# An antibody Fv against a SEL1-like repeat protein from Escherichia coli

Target sequence: MKSLNGAGREKASRACYFIGSQYLSGHGVTQNNDLAVAWFYLAAKLGLPEAIEYISGIEKQFSAEMLKPARIEANRINAKHYLVQIPFPELLAESEAEVVVKGAK

Starting Fv, numbered sequentially along each chain: VH: EVQLVQSGAEVKKPGESLNISCKASGYDFEDASIAWVRQLPGKGLEWMGIIDPLYSFPRYSPSFQGQVTISADKSISTAYLQWRSLKASDSAVYYCARYQFKSLDLDLWGRGTLVTVSS VL: QSVLTQPPSVSGAPGQRVTISCAGSSSNIGGSINVYWYQQLPGTAPKLLIYGNDKRPSGVPDRFSGSKSGTSASLAITGLQAEDEADYYCQSSDFSGPIIAVFGTGTKVTVL

In silico complex, binder last:
Amino acid sequence: MKSLNGAGREKASRACYFIGSQYLSGHGVTQNNDLAVAWFYLAAKLGLPEAIEYISGIEKQFSAEMLKPARIEANRINAKHYLVQIPFPELLAESEAEVVVKGAK
Amino acid sequence: EVQLVQSGAEVKKPGESLNISCKASGYDFEDASIAWVRQLPGKGLEWMGIIDPLYSFPRYSPSFQGQVTISADKSISTAYLQWRSLKASDSAVYYCARYQFKSLDLDLWGRGTLVTVSS
Amino acid sequence: QSVLTQPPSVSGAPGQRVTISCAGSSSNIGGSINVYWYQQLPGTAPKLLIYGNDKRPSGVPDRFSGSKSGTSASLAITGLQAEDEADYYCQSSDFSGPIIAVFGTGTKVTVL
Repeated sequence: MKSLNGAGREKASRACYFIGSQYLSGHGVTQNNDLAVAWFYLAAKLGLPEAIEYISGIEKQFSAEMLKPARIEANRINAKHYLVQIPFPELLAESEAEVVVKGAK
Repeated sequence: EVQLVQSGAEVKKPGESLNISCKASGYDFEDASIAWVRQLPGKGLEWMGIIDPLYSFPRYSPSFQGQVTISADKSISTAYLQWRSLKASDSAVYYCARYQFKSLDLDLWGRGTLVTVSS
Repeated sequence: QSVLTQPPSVSGAPGQRVTISCAGSSSNIGGSINVYWYQQLPGTAPKLLIYGNDKRPSGVPDRFSGSKSGTSASLAITGLQAEDEADYYCQSSDFSGPIIAVFGTGTKVTVL
């Protein structure tokens, strides 16, 4: 598993923030708050100061339970892209769990 | 030297279009964002929006969403603020400023572009 | 959308201390969002005065200082000089809706 270098880290963090902003606004994708926050978590873990400020603010405003779906999604996104070390190791089991669809599939 | 050079003053009529520019020099254009700030006569500063030139995707303050278009041309290190149809209430000074990703401050400002829209 | 509230004006004699308040909310200053200050001299573009709540860029005198507590921030000017007569704006990011920057309402400093 390779870490990004300094220049690659900066660009990756800006990309994560851009993608999160698209999900937050619904620009080019179906609007989704949990995915938006998941991408912002990854941008913050990569060191983007704007994302760090945003995450700090919403963590004061929303409970850990309310933010848990976004943290699970951050783990899932990271598993595909290897952007950082596992963002939320305590949620890894839930992040790897299959989604059970009730009724028809 | 490190600077943002804005296009000159504009005198327009209601209903006319306008494109004002902000050219960066002395730094790598892709290393920072460009923000646009409006100042109505005798009033304070209003954040209009920002563009990361790497992705050319602007973000707008809600008051300005759909009212203006922010864009950038990386090949000439230039950001733009555009109106399709000016109103008299658009008469203002418009600043561009460099937004630093590390410190999140507006550390470099253009001199402003005075736009006068008279009926 | 959210606005940071500043007094419309403050005044002081040369050599005095003046302070400018910047009142925000939990969706900006109170949410651990940094505060920035800009000075706008008459007829000129704004200039960065304070960043990261309390840091001065090179060239800004140490008689300018910033602080932040709770949902509010403050700019202090000590040893007030005639050249300090200007408008001053605080700025923060706001996340009550889409993430955007917001400026304070502005404060005119008059040197008596």

All structures and binding effects described here come from computation, not measurement.

## The edge of CDR-L1

The first step is light-chain Gly30→Glu, at a glycine that only grazes target Lys60. The modelled interface after this mutation is plausibly less stable, and the starting design remains the template. The variant has no reliable pose. Glutamate could in principle pair with the lysine, but the loop may need glycine's flexibility or small size.

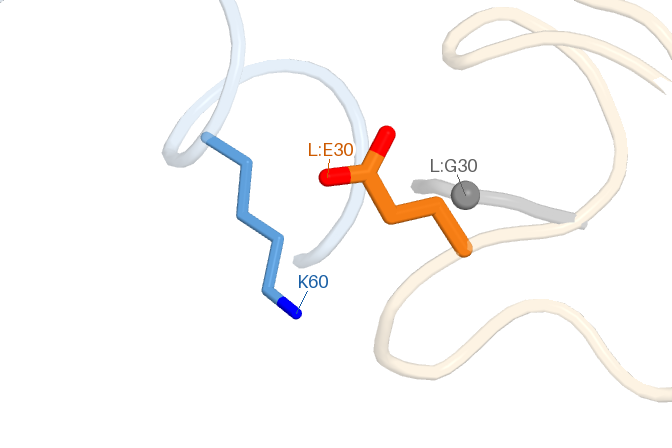
Light-chain Gly30→Glu near target Lys60, with the variant laid onto the earlier pose; in the close-ups, old side chains are gray, new ones orange and target residues blue. Dashes in these pictures mark polar contacts in a single prediction; some don't hold up in repeat predictions, and the text doesn't count them.

## CDR-H2

Heavy-chain Arg59→Gln replaces an arginine that forms a salt bridge with target Glu50. The variant's predicted grip loosens greatly, and the template stays. No convincing pose emerges, probably because the shorter, neutral glutamine cannot supply the charge pairing.

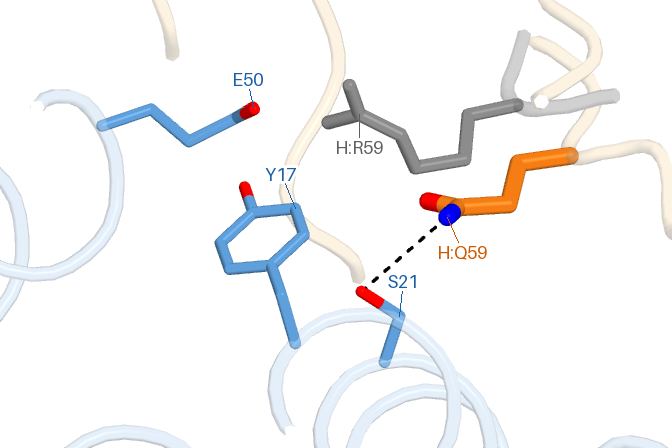
Heavy-chain Arg59→Gln with target Tyr17, Ser21 and Glu50.

Heavy-chain Tyr55→Gln removes a ring that lies against target Arg14, Ala15 and Phe18, along with a hydrogen bond to the Ala15 backbone. Should it be adopted, the target is expected to be held more weakly, so it is dropped. The pose is uncertain. Glutamine can still hydrogen-bond, which suggests that the broad aromatic surface is what is missed.

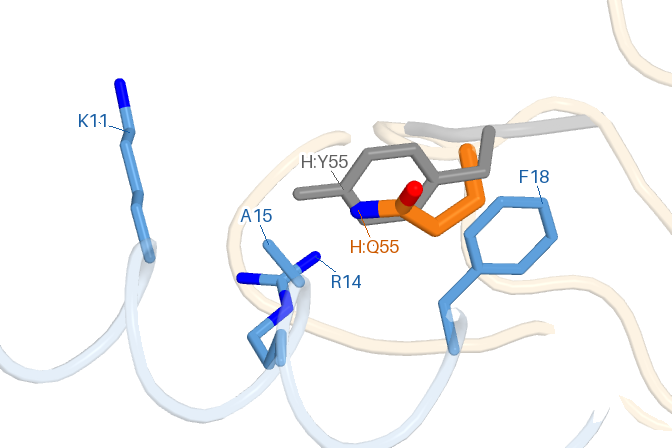
Heavy-chain Tyr55→Gln with target Lys11, Arg14, Ala15 and Phe18.

Next door, heavy-chain Leu54→Phe enlarges a side chain that rests on target Arg14. Predicted binding is severely impaired, and leucine stays. The complex cannot be placed with confidence; a rigid ring may be too bulky for the space beside the arginine.

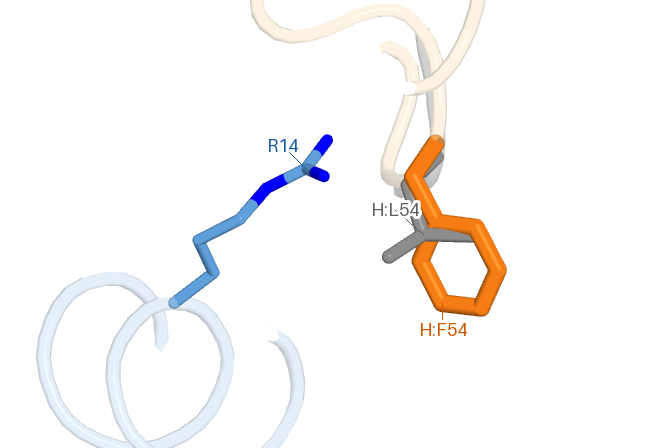
Heavy-chain Leu54→Phe with target Arg14.

## The CDR3 loops and heavy-chain Phe57

This step pairs heavy-chain Lys102→Trp with light-chain Phe95→Tyr. The lysine just brushes target Pro49, while the phenylalanine sits against target Tyr54, Gly57 and Ile58. The model's output is greatly impaired binding, and neither mutation is kept. There is no dependable pose. Tryptophan's bulk or a hydroxyl in a largely nonpolar contact could be responsible, but the step cannot separate them.

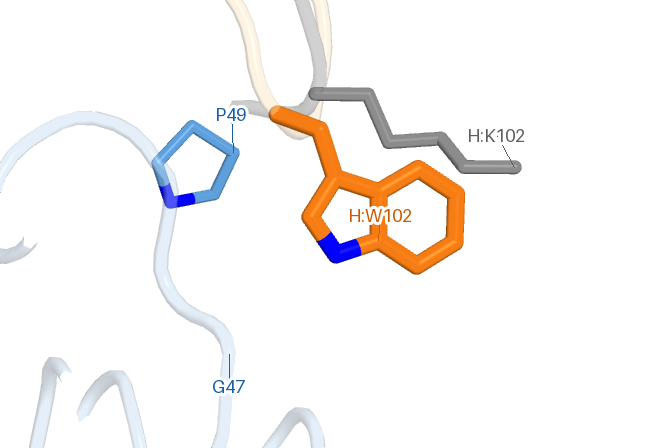
Heavy-chain Lys102→Trp near target Gly47 and Pro49, with the variant laid onto the earlier pose.

Heavy-chain Phe57→Ile alters a CDR-H2 residue that contacts target Phe18 and His27. The binder bearing it underperforms the template in predicted binding and is set aside. Its pose is unresolved. Isoleucine is also hydrophobic, so the loss probably reflects the reach and flat face of the ring.

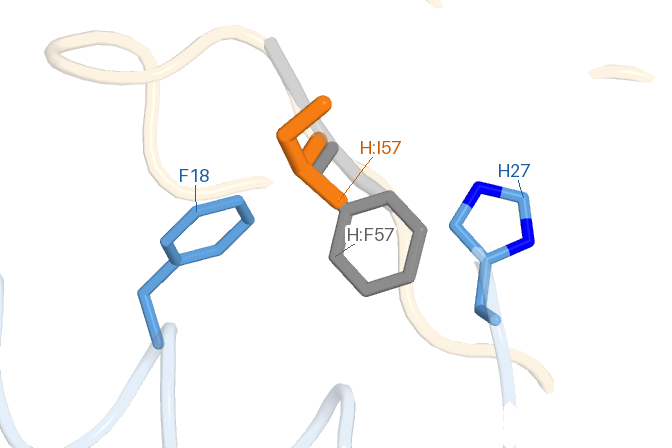
Heavy-chain Phe57→Ile with target Phe18 and His27.

In CDR-H3, heavy-chain Tyr99→Ala truncates a residue in only marginal contact with target Glu50. The modelled interface is plausibly far less stable, so tyrosine remains. No firm pose is found. So faint a contact hardly explains the loss; the ring may also support the loop's shape.

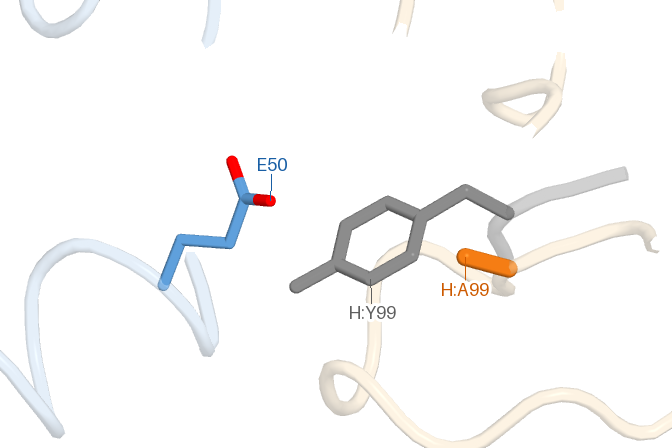
Heavy-chain Tyr99→Ala with target Glu50.

## The light chain along the Glu50–Gln61 helix

Light-chain Asn34→Ser shortens a CDR-L1 residue that leans on target Glu53 and hydrogen-bonds to it through backbone and side chain. The predicted grip tightens, and this variant becomes the template. Serine keeps the hydrogen bonding but sheds the packing. Elsewhere, the backbone of light-chain Ser26 gains a hydrogen bond to target Gln61, and heavy-chain Phe57 leaves target His27. The smaller side chain may let the loop settle more closely on the helix.

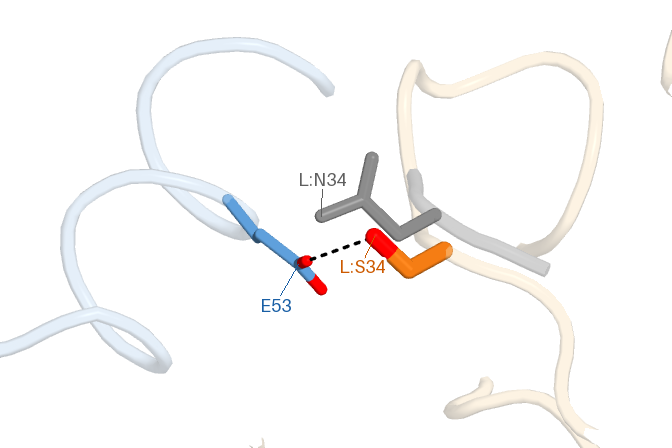
Light-chain Asn34→Ser with target Glu53.

Light-chain Gly31→Ala and Ser93→Lys come together. Gly31 makes a backbone-to-backbone hydrogen bond with target Gly57, while Ser93, in CDR-L3, has no steady target contact. Should the pair be adopted, the target is expected to be held more tightly, and both enter the template. Ala31 loses the hydrogen bond and only skims target Gly57 and Gln61. Lys93 packs against target Glu50, and heavy-chain Leu104 comes away from target Glu53. A positive charge near these glutamates is an appealing explanation, but neither mutation is tested alone.

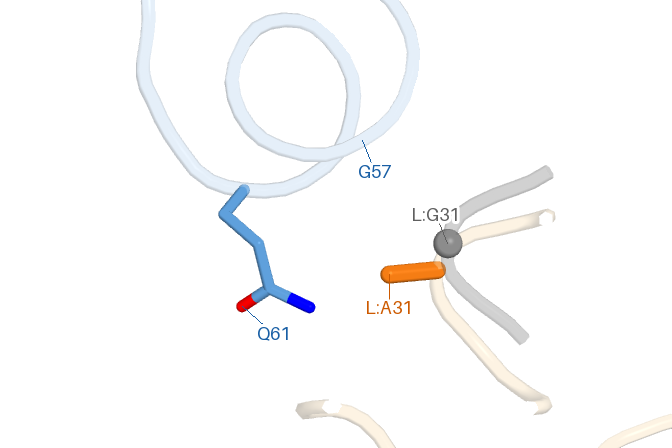
Light-chain Gly31→Ala with target Gly57 and Gln61.

## Polar contacts on both chains

Heavy-chain Asp52→Lys is combined with light-chain Ser32→Pro. The aspartate forms a salt bridge with target Arg14, and the serine hydrogen-bonds to target Lys60. Computed binding is severely impaired, and the template is unchanged. The variant finds no trustworthy pose. Either mutation could be to blame: lysine sets like charges together, while proline removes a hydroxyl and constrains the loop.

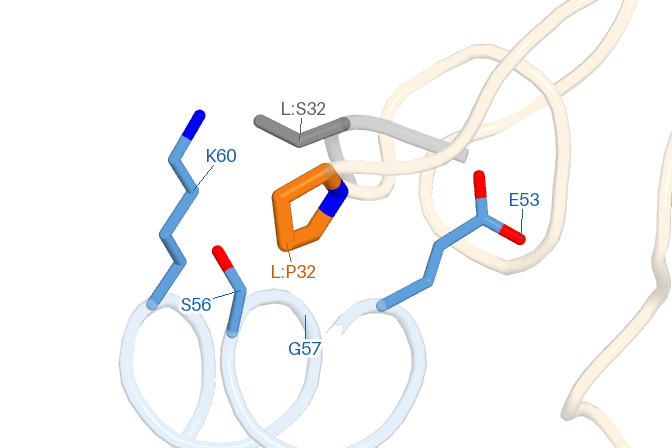
Light-chain Ser32→Pro near target Glu53, Ser56, Gly57 and Lys60, with the variant laid onto the earlier pose.

Heavy-chain Tyr99→Lys revisits a tyrosine that, in the current template, packs on target Glu50 and hydrogen-bonds to it. The model predicts greatly impaired binding, so the mutation is discarded. Lysine does form a salt bridge with Glu50, but other contacts shift. Heavy-chain Leu54 and Tyr55 lose target Lys11, and light-chain Ser32 trades target Lys60 for Glu53. Heavy-chain Phe101 and Leu104 pick up target Leu48 and Glu53, respectively. Taken with the alanine result, this suggests that the ring has a structural role that charge cannot replace.

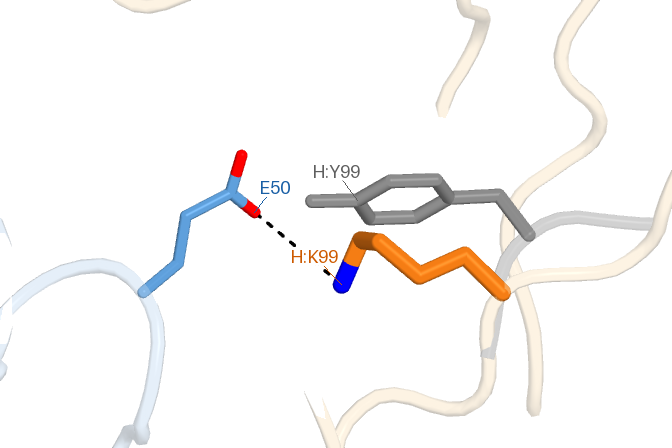
Heavy-chain Tyr99→Lys with target Glu50.

Heavy-chain Glu30→Gln, in CDR-H1, accompanies heavy-chain Tyr55→Trp. Glu30 hydrogen-bonds to target Arg14 through its backbone; Tyr55 now lies on target Arg14 and Ala15 and bonds to the target Lys11 backbone. The binder bearing both is predicted to perform about like the template, which is retained. Gln30 keeps the backbone bond, which needs no particular side chain, while Trp55 packs only on Ala15. A large ring may suffice where glutamine does not, although the paired mutations could offset each other.

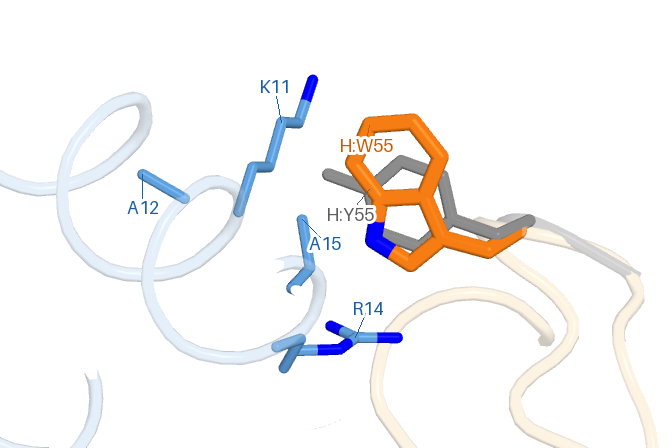
Heavy-chain Tyr55→Trp with target Lys11, Ala12, Arg14 and Ala15.

## The CDR3 loops and heavy-chain Asp52

Light-chain Phe95→Leu changes a residue that now contacts target Tyr54 and Gly57. The modelled interface is plausibly more stable, and leucine joins the template. It keeps the Tyr54 contact and gives up Gly57. Contacts alone do not explain the gain, though a smaller nonpolar group may fit the helix more comfortably.

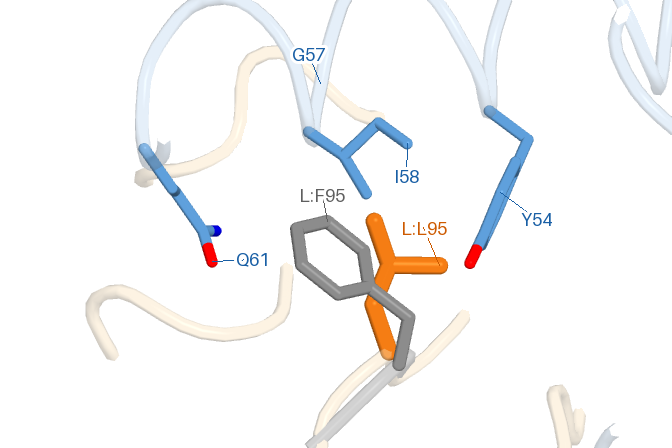
Light-chain Phe95→Leu with target Tyr54, Gly57, Ile58 and Gln61.

Heavy-chain Lys102→Ser shortens the residue that brushes target Pro49. The predicted grip neither tightens nor loosens appreciably, and lysine stays. Serine makes the same glancing contact, so neither length nor charge seems needed here, though room for tryptophan remains unproven.

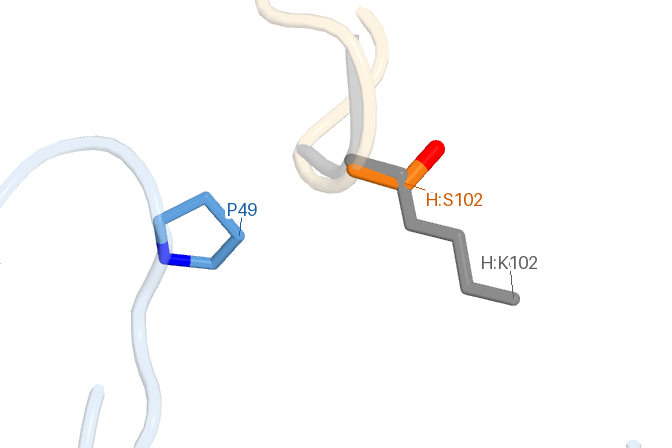
Heavy-chain Lys102→Ser with target Pro49.

Heavy-chain Asp52→Leu puts a nonpolar group in place of the salt-bridge partner of target Arg14. Should it be adopted, the target is expected to be held far more weakly, so aspartate stays. No credible pose results. This mutation isolates the position and suggests that losing the acid is costly even without the repulsion a lysine would add.

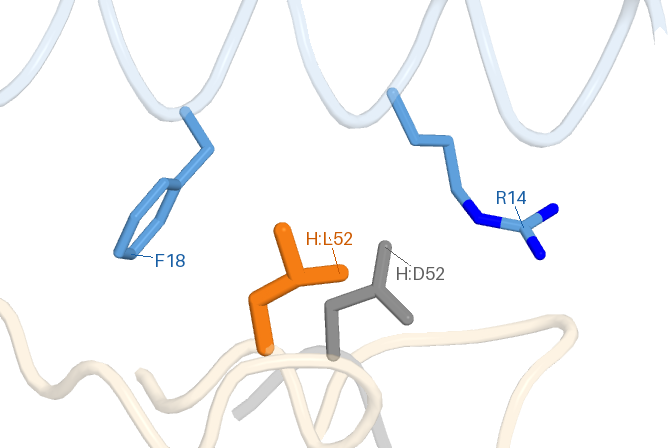
Heavy-chain Asp52→Leu with target Arg14 and Phe18.

Light-chain Gly97→Ala adds a methyl group where CDR-L3 grazes target Leu24. Predicted binding is roughly preserved, and the template stands. Ala97 has no steady target contact. Heavy-chain Arg59 gains a hydrogen bond to target Ser21, while light-chain Leu95 gains packing on target Ile58 and a backbone hydrogen bond to target Tyr54. Against that, heavy-chain Tyr99 stops packing on target Glu50, light-chain Lys93 loses a salt bridge with target Glu53, and light-chain Ile99 leaves target Leu24. These shifts may cancel out.

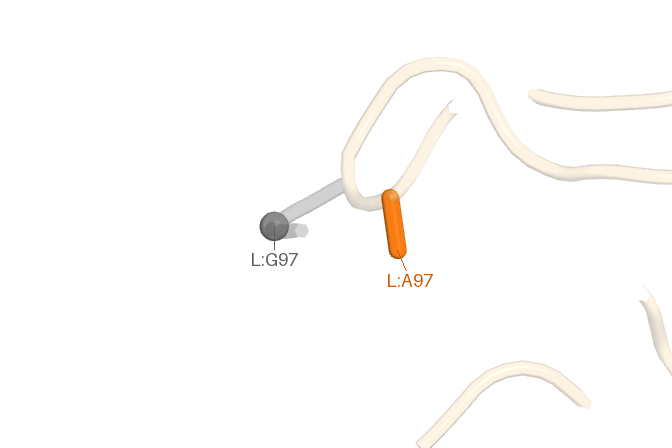
Light-chain Gly97→Ala, with the old binder laid onto the new pose and no target residue close enough to draw.

## What the target wants

The best design carries light-chain Gly31→Ala, Asn34→Ser, Ser93→Lys and Phe95→Leu, with the heavy chain unchanged. It is predicted to bind far better than the starting design, with a confidently modelled interface.

Final sequence: VH: EVQLVQSGAEVKKPGESLNISCKASGYDFEDASIAWVRQLPGKGLEWMGIIDPLYSFPRYSPSFQGQVTISADKSISTAYLQWRSLKASDSAVYYCARYQFKSLDLDLWGRGTLVTVSS VL: QSVLTQPPSVSGAPGQRVTISCAGSSSNIGASISVYWYQQLPGTAPKLLIYGNDKRPSGVPDRFSGSKSGTSASLAITGLQAEDEADYYCQSKDLSGPIIAVFGTGTKVTVL

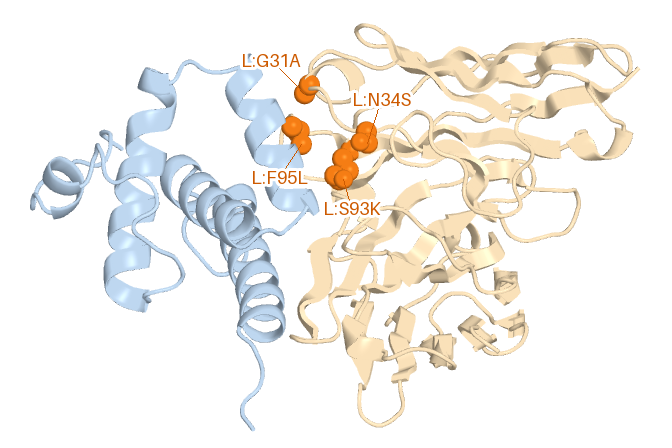
The final complex, with the target pale blue, the binder pale orange and side chains that differ from the start as orange spheres.

Around target Arg14, Ala15 and Phe18, the predictions favor an acid at heavy-chain 52, leucine rather than phenylalanine at heavy-chain 54, and aromatic rings at heavy-chain 55 and 57.

At target Glu50 and Glu53, they favor heavy-chain Tyr99 and a small hydrogen-bonding residue at light-chain 34. Light-chain Lys93 forms salt bridges with both glutamates in the final model, though its benefit is inseparable from that of Ala31. Heavy-chain Arg59 is worth keeping, even though its original salt bridge is absent from that model.

Target Tyr54 appears to suit nonpolar partners: light-chain Leu95 and the untested Ile99, which also covers target Tyr17, Leu24 and Phe40.

The predictions argue against removing the acid facing Arg14, replacing the heavy-chain rings at 55, 57 and 99 with nonaromatic side chains, or putting glutamate at light-chain 30. Serine at heavy-chain 102 and alanine at light-chain 97 look tolerated but offer no predicted gain.